Biochemist: The target is a DUF2147 domain-containing protein from Bacteroidota.

Its sequence is: MLRLFSLLLLTATLASTTLAQSKPDAILGEWLSPKKDSRLLIYQQAGKYFGKITWGTGGPAKDEKNPNPALRNRDLIGLVILNDFQHDGEQTWEGGTIYDPRDGKTYSCKMTLKDASNLSIRGYVGVSLFGRSEVWTKVKGASNQ

The starting minibinder is: SPPINSVSELNETQIEYEPEFDEIFDRGATEEDLAAMRATIEELYVIAQSLLDEAIAEGNEYDAARARKTRSDFARAIAILDQ

Here is the predicted structure of the unmutated complex.
């Protein structure tokens, strides 16, 4: 029984490899945080991908943890926190950074589309193996929720 | 799992290790954990080197650039573990 299921999963996996490549614009749109307390709009500009905070609840309204005192009064809504990503031709957008307003730090970052509705955003220090991932979910055409 | 024959497959293997590494760091890595992580990264480095050699021999500049970057990332990871 288990061997037959494993073989079927293997063949299904092989059939799915033809769909392992994502279009560059598959990442575009609004994404909801794992805790469902913030949203990001991912957009393209000048051949690269960016993300800005569009909504959030339960946290500060200002960028108060920023290491530059001159920036601490800026609003978090509208702040671009994902910068300069490039599509790798497959399932990953890489080469960019994420700014985390919770600690005021910027991390190297890659984003991997696990499927059409699930985006893994991984911030890391040095190398991607030394990082942490969060899975964001696609906000479908029903606005705001 | 299948042999690693491409940079894409190597990247998938690296992705599969990420939650394991995350868990080790979350609970506090022992000396045994660090040695195992280092050995894993060394194995991935050797695979990246092999893929780079193959890409160079084939004149595949795209694959060579990807393999070289991946190899460099693993070398940096080893250096971080060695402090």

Structural biologist: Every structure and outcome here is computed, and none is measured at the bench.

Biochemist: What does A77I do in the binder's third helix?

Structural biologist: Ala77 sits against the target's Val127 and Phe130. With isoleucine, predicted binding is far weaker than for the starting design, our reference. No reliable pose emerges, probably because a larger, branched side chain cannot fit so close to the target loop.

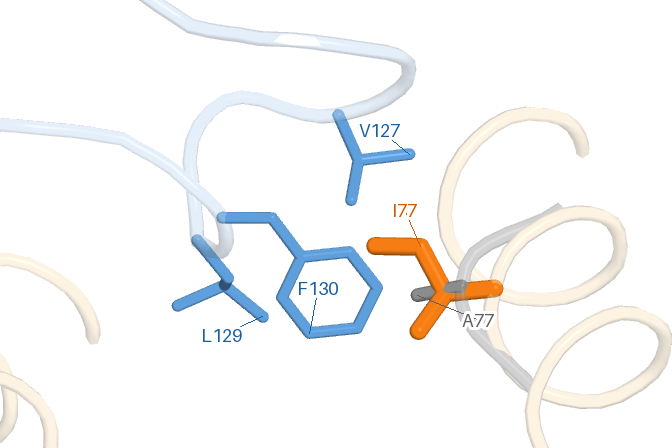
A77I beside target Val127, Leu129 and Phe130, with the old side chain gray, the new one orange and target residues blue. These views use one predicted model apiece and draw its polar contacts as dashes; some don't hold up in repeat predictions, and the text doesn't count them.

Biochemist: How about D22E, D73L and F74R together?

Structural biologist: Asp22, in helix 1, forms a salt bridge with target Arg122. In helix 3, Asp73 grazes target Val127 and Phe74 rests on target Leu129. The variant ranks far lower and cannot be placed with confidence. Putting charged arginine against a leucine may be costly, but the three effects cannot be separated.

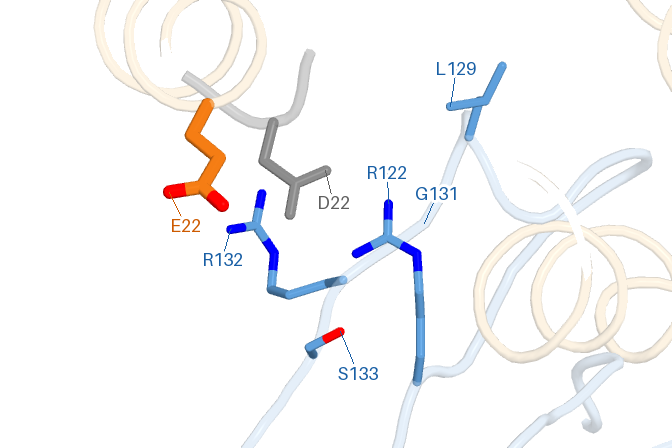
D22E near target Arg122 and Arg132.

Biochemist: And changing only Phe74, with F74V?

Structural biologist: That removes the ring lying on target Leu129, and the modelled interface deteriorates sharply. There is no dependable pose. Valine is still hydrophobic, so this position seems to need size or shape as well.

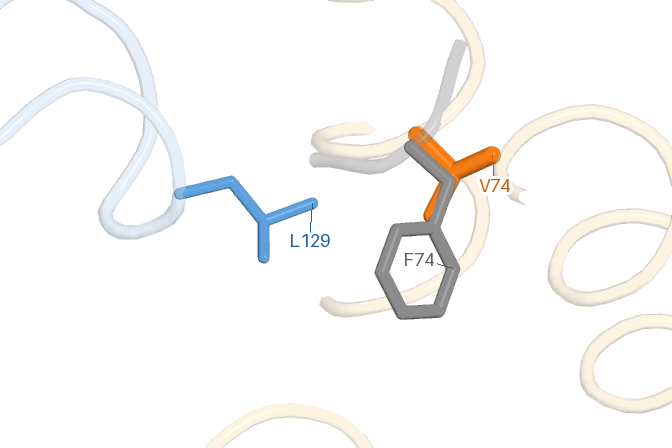
F74V beside target Leu129.

Biochemist: What happens with Q14V, E18A and I80A?

Structural biologist: In helix 1, Gln14 and Glu18 both hydrogen-bond to target Ser128 and touch Leu129, while Glu18 also pairs with target Lys110 and Arg122. Ile80, in helix 3, meets target Phe130. This is expected to be a much weaker binder, and its placement is uncertain. Losing polar bonds and hydrophobic bulk together could explain that.

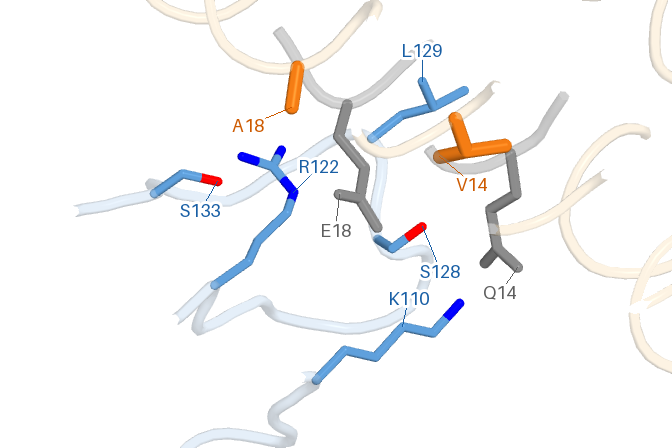
E18A and Q14V near target Lys110, Arg122, Ser128 and Leu129.

Biochemist: What about S8Q, E18D and F21S, all in helix 1?

Structural biologist: Ser8 hydrogen-bonds to target Glu90, Glu18 holds those salt bridges, and Phe21 covers target Leu129 and Phe130. Predicted binding is much weaker, with no convincing arrangement. Aspartate keeps the charge but shortens the reach, and serine offers little to a hydrophobic surface, though no one swap can be blamed.

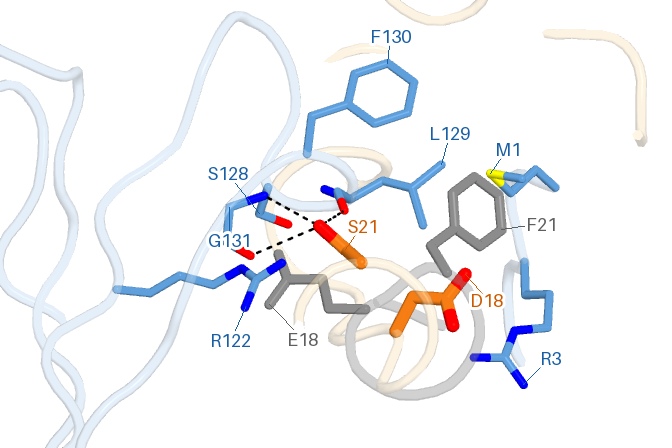
E18D and F21S near target Arg122, Ser128, Leu129 and Phe130.

Biochemist: How does F21I fare alone?

Structural biologist: It replaces the same ring on target Leu129 and Phe130, and ranks far lower. The binder finds no trustworthy pose, which suggests that a branched aliphatic side chain cannot stand in for the broad aromatic face.

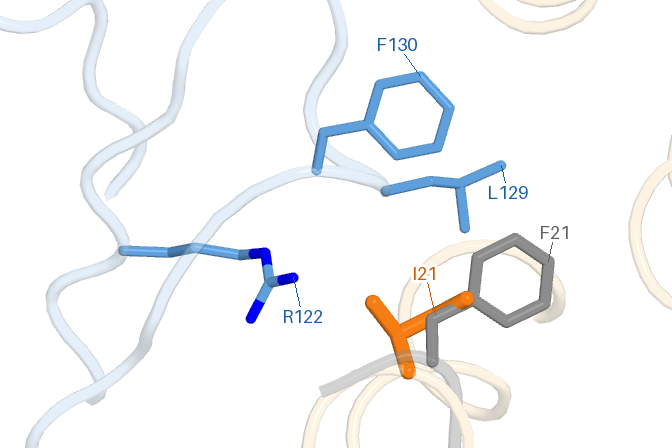
F21I beside target Arg122, Leu129 and Phe130.

Biochemist: What does R76F do?

Structural biologist: Arg76, in helix 3, leans on target Val127. With phenylalanine the modelled interface improves, and this variant becomes the reference. Phe76 lies against target Gly126, and binder Phe74 gains contact with target Val127. Glycine leaves the loop's backbone accessible, which may suit a flat ring better than a flexible, charged chain.

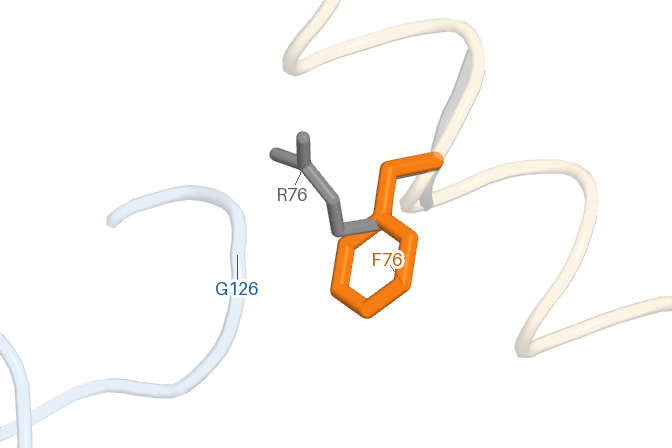
R76F beside target Gly126.

Biochemist: With Phe76 kept, what about A36R?

Structural biologist: Ala36, in helix 2, has no consistent contact with the target. The variant is expected to be a weaker binder, so it is set aside. Arg36 finds no lasting partner either, and although the binder shifts, the contacts don't explain the loss.

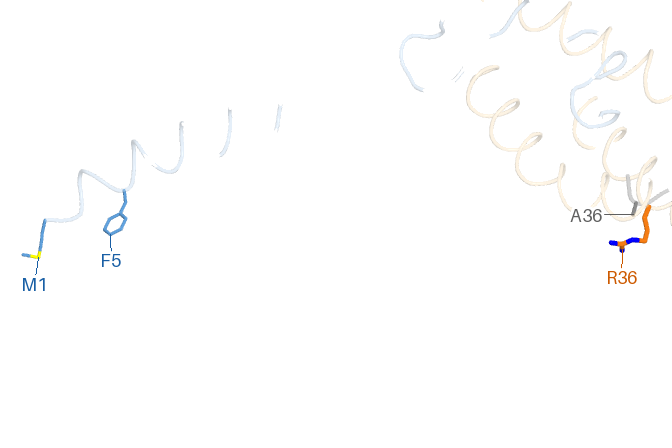
A36R with target Met1 and Phe5.

Biochemist: And reversing a charge with E20K?

Structural biologist: Glu20, in helix 1, has no regular target partner. Predicted binding is essentially unchanged, and the reference stays. Lys20 brushes target Thr11 and Thr13 as the binder repositions. Binder Ser8 hydrogen-bonds to target Glu90, binder Tyr62 bonds to the backbone of target Asp88, and binder Glu9 meets target Leu19. However, binder Phe21 leaves target Phe130, and binder Phe74 and Ala77 leave target Val127, so gains and losses may cancel.

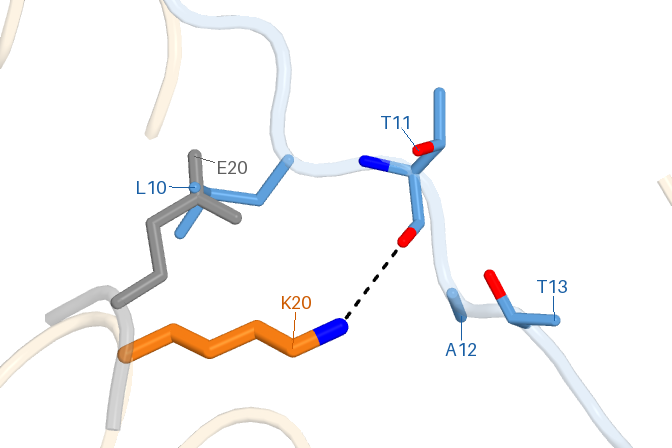
E20K near target Thr11 and Thr13.

Biochemist: What comes of E18Q?

Structural biologist: In the reference, Glu18 bridges target Lys110 and Arg122, hydrogen-bonds to Ser128 and touches Leu129. Glutamine ranks lower. It keeps only packing against Arg122, so a similar shape apparently cannot make up for the missing negative charge.

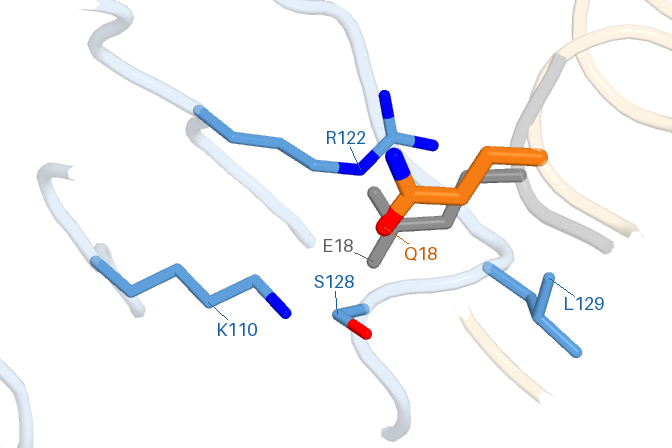
E18Q among target Lys110, Arg122, Ser128 and Leu129.

Biochemist: And E18A by itself?

Structural biologist: The same salt bridges and hydrogen bond are at stake, and predicted binding is far weaker. The binder moves, with Ala18 only skimming target Arg122 and Leu129. Alanine gives up reach as well as charge, which probably explains why it costs more than glutamine.

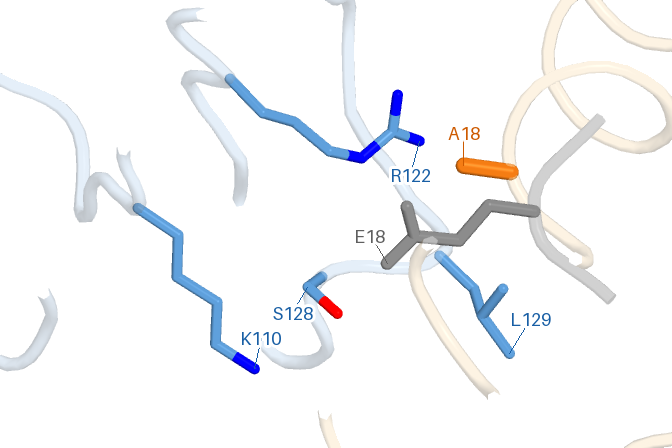
E18A among target Lys110, Arg122, Ser128 and Leu129.

Biochemist: Back in helix 3, what does I80K do?

Structural biologist: Ile80 presses against target Phe130. The modelled interface deteriorates severely with lysine, leaving no credible pose. A charged tip is likely a poor fit in the hydrophobic cluster around that ring.

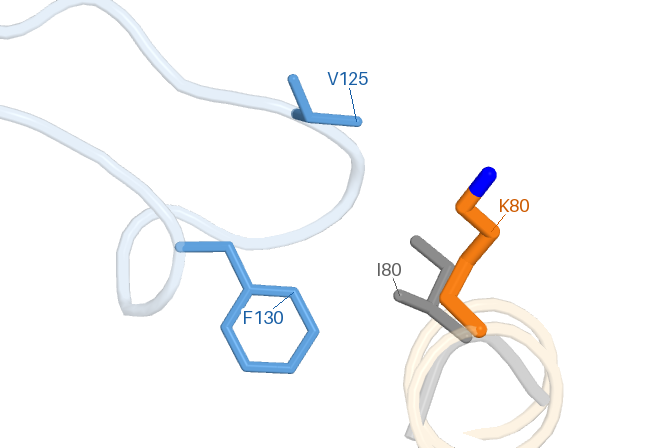
I80K near target Val125 and Phe130.

Biochemist: How do E20D, M37V and F74L behave together?

Structural biologist: Glu20 has no stable contact, Met37 in helix 2 just reaches target Phe130, and Phe74 now rests on target Val127. The combination ranks far lower, and its docking is unresolved. Given F74V, I suspect the lost ring, but the other swaps may contribute.

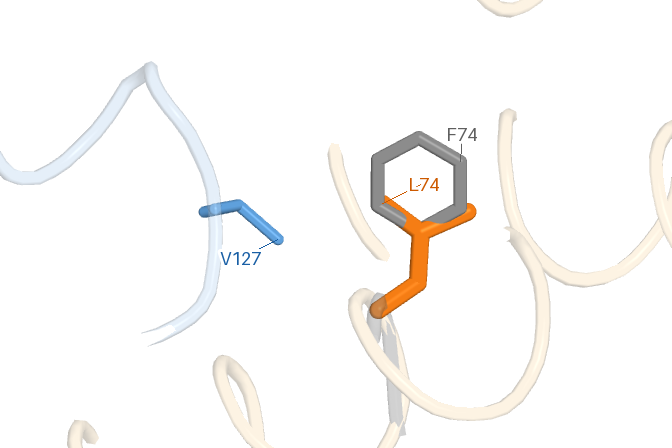
F74L beside target Val127.

Biochemist: What about Q14Y, Y17D and E20T?

Structural biologist: Along helix 1, Gln14 lies against target Leu129, Tyr17 lightly touches it, and Glu20 has no fixed partner. This is expected to be a far weaker binder, with no reliable placement. Crowding from tyrosine or a new charge near that leucine could be responsible, though neither is tested alone.

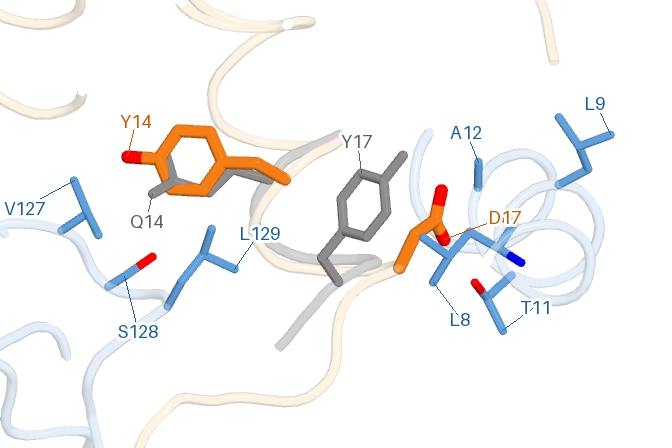
Q14Y and Y17D near target Val127, Ser128 and Leu129.

Biochemist: And D22L?

Structural biologist: Asp22 forms salt bridges with target Arg122 and Arg132 in the reference. Predicted binding becomes much weaker, and no pose is well supported. Leucine has a roughly similar shape but cannot pair with arginines, so the charge is probably what matters.

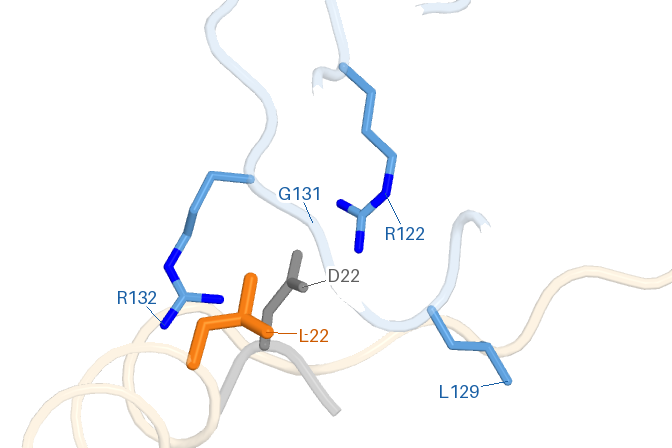
D22L near target Arg122 and Arg132.

Biochemist: What happens when P2L, E20K and A36R are combined?

Structural biologist: Pro2, in the binder's opening loop, has no persistent target contact, and neither do Glu20 and Ala36. The variant ranks higher and becomes the reference, with all three swaps kept. None of the new side chains engages the target steadily, but the pose changes. Binder Ser8 hydrogen-bonds to target Glu90, binder Tyr62 bonds to the backbone of target Asp88, and binder Met37 settles on target Phe130. Meanwhile, binder Phe21 loses that ring, and binder Phe74 and Ala77 lose target Val127.

Alone, E20K is neutral and A36R ranks lower, while P2L is never tried separately. The benefit looks indirect and cannot be assigned to one swap.

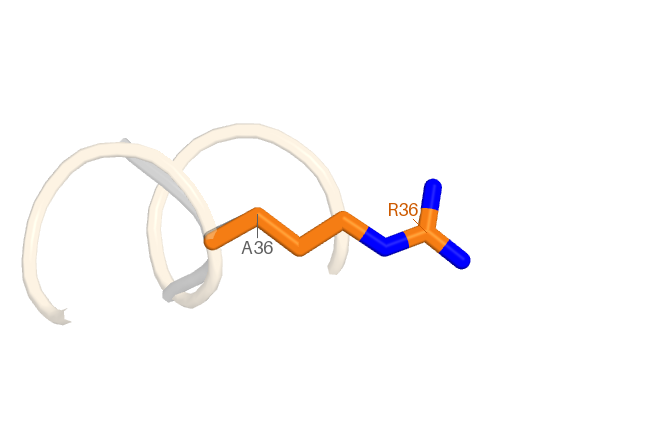
A36R, with no target residue near enough to draw.

Biochemist: From there, what does P19E do?

Structural biologist: Pro19 sits in helix 1 without a regular target contact. With glutamate, predicted binding is stronger, making this the reference. The pose adjusts, Glu19 forms a salt bridge with target Lys114, and binder Glu18 gains packing against target Ser128. The charge pair is a plausible cause, and removing a proline may also steady the helix.

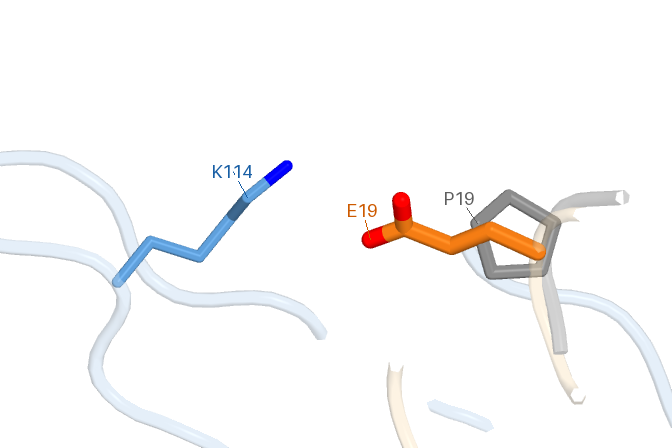
P19E beside target Lys114.

Biochemist: And P3N?

Structural biologist: Pro3, in the opening loop, makes no sustained contact. The variant ranks about level with the reference and is not kept. Asn3 also lacks a partner, so the position seems to matter little to the interface.

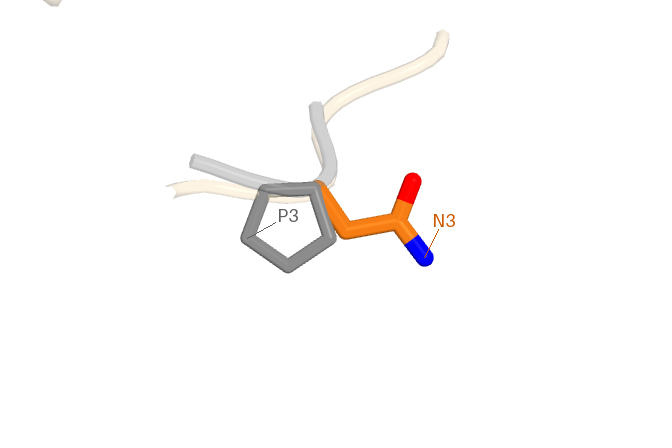
P3N, with no target residue near enough to draw.

Biochemist: Which design ranks highest overall?

Structural biologist: The one carrying P2L, P19E, E20K, A36R and R76F. Its interface is modelled with confidence, and it is expected to be a far stronger binder than the start.

Its sequence is: SLPINSVSELNETQIEYEEKFDEIFDRGATEEDLARMRATIEELYVIAQSLLDEAIAEGNEYDAARARKTRSDFAFAIAILDQ

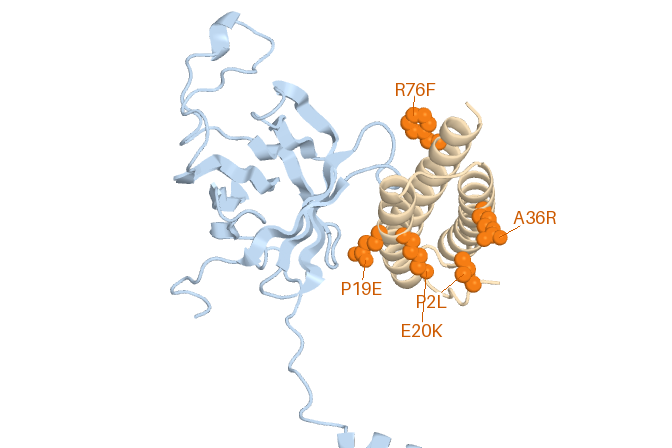
The final complex, with the target pale blue, the binder pale orange and side chains that differ from the start as orange spheres.

Biochemist: So what does this target want from a binder?

Structural biologist: The predictions favor a hydrophobic cradle around the target loop from Gly126 to Phe130. That means aromatic rings at binder positions 21, 74 and 76, a small residue at 77 and a nonpolar one at 80. Binder Phe25, Met37, Ile41 and Leu81 complete the cradle, although none is varied alone.

They also favor acidic side chains along helix 1, facing the target's basic strands. Binder Glu18 pairs with target Lys110 and Arg122, Glu19 with target Lys114, Asp22 with target Arg122, and the untested Asp26 with target Arg132. Binder Ser8, Tyr62 and Arg66 add polar contacts around target Asp88 and Glu90.

The changes to avoid are neutralizing binder positions 18 or 22, shrinking the rings at 21 or 74, adding bulk at 77, and putting a charge like lysine's at 80. Swaps outside the contact surface are best judged in combination, since their predicted effects can depend on what else changes.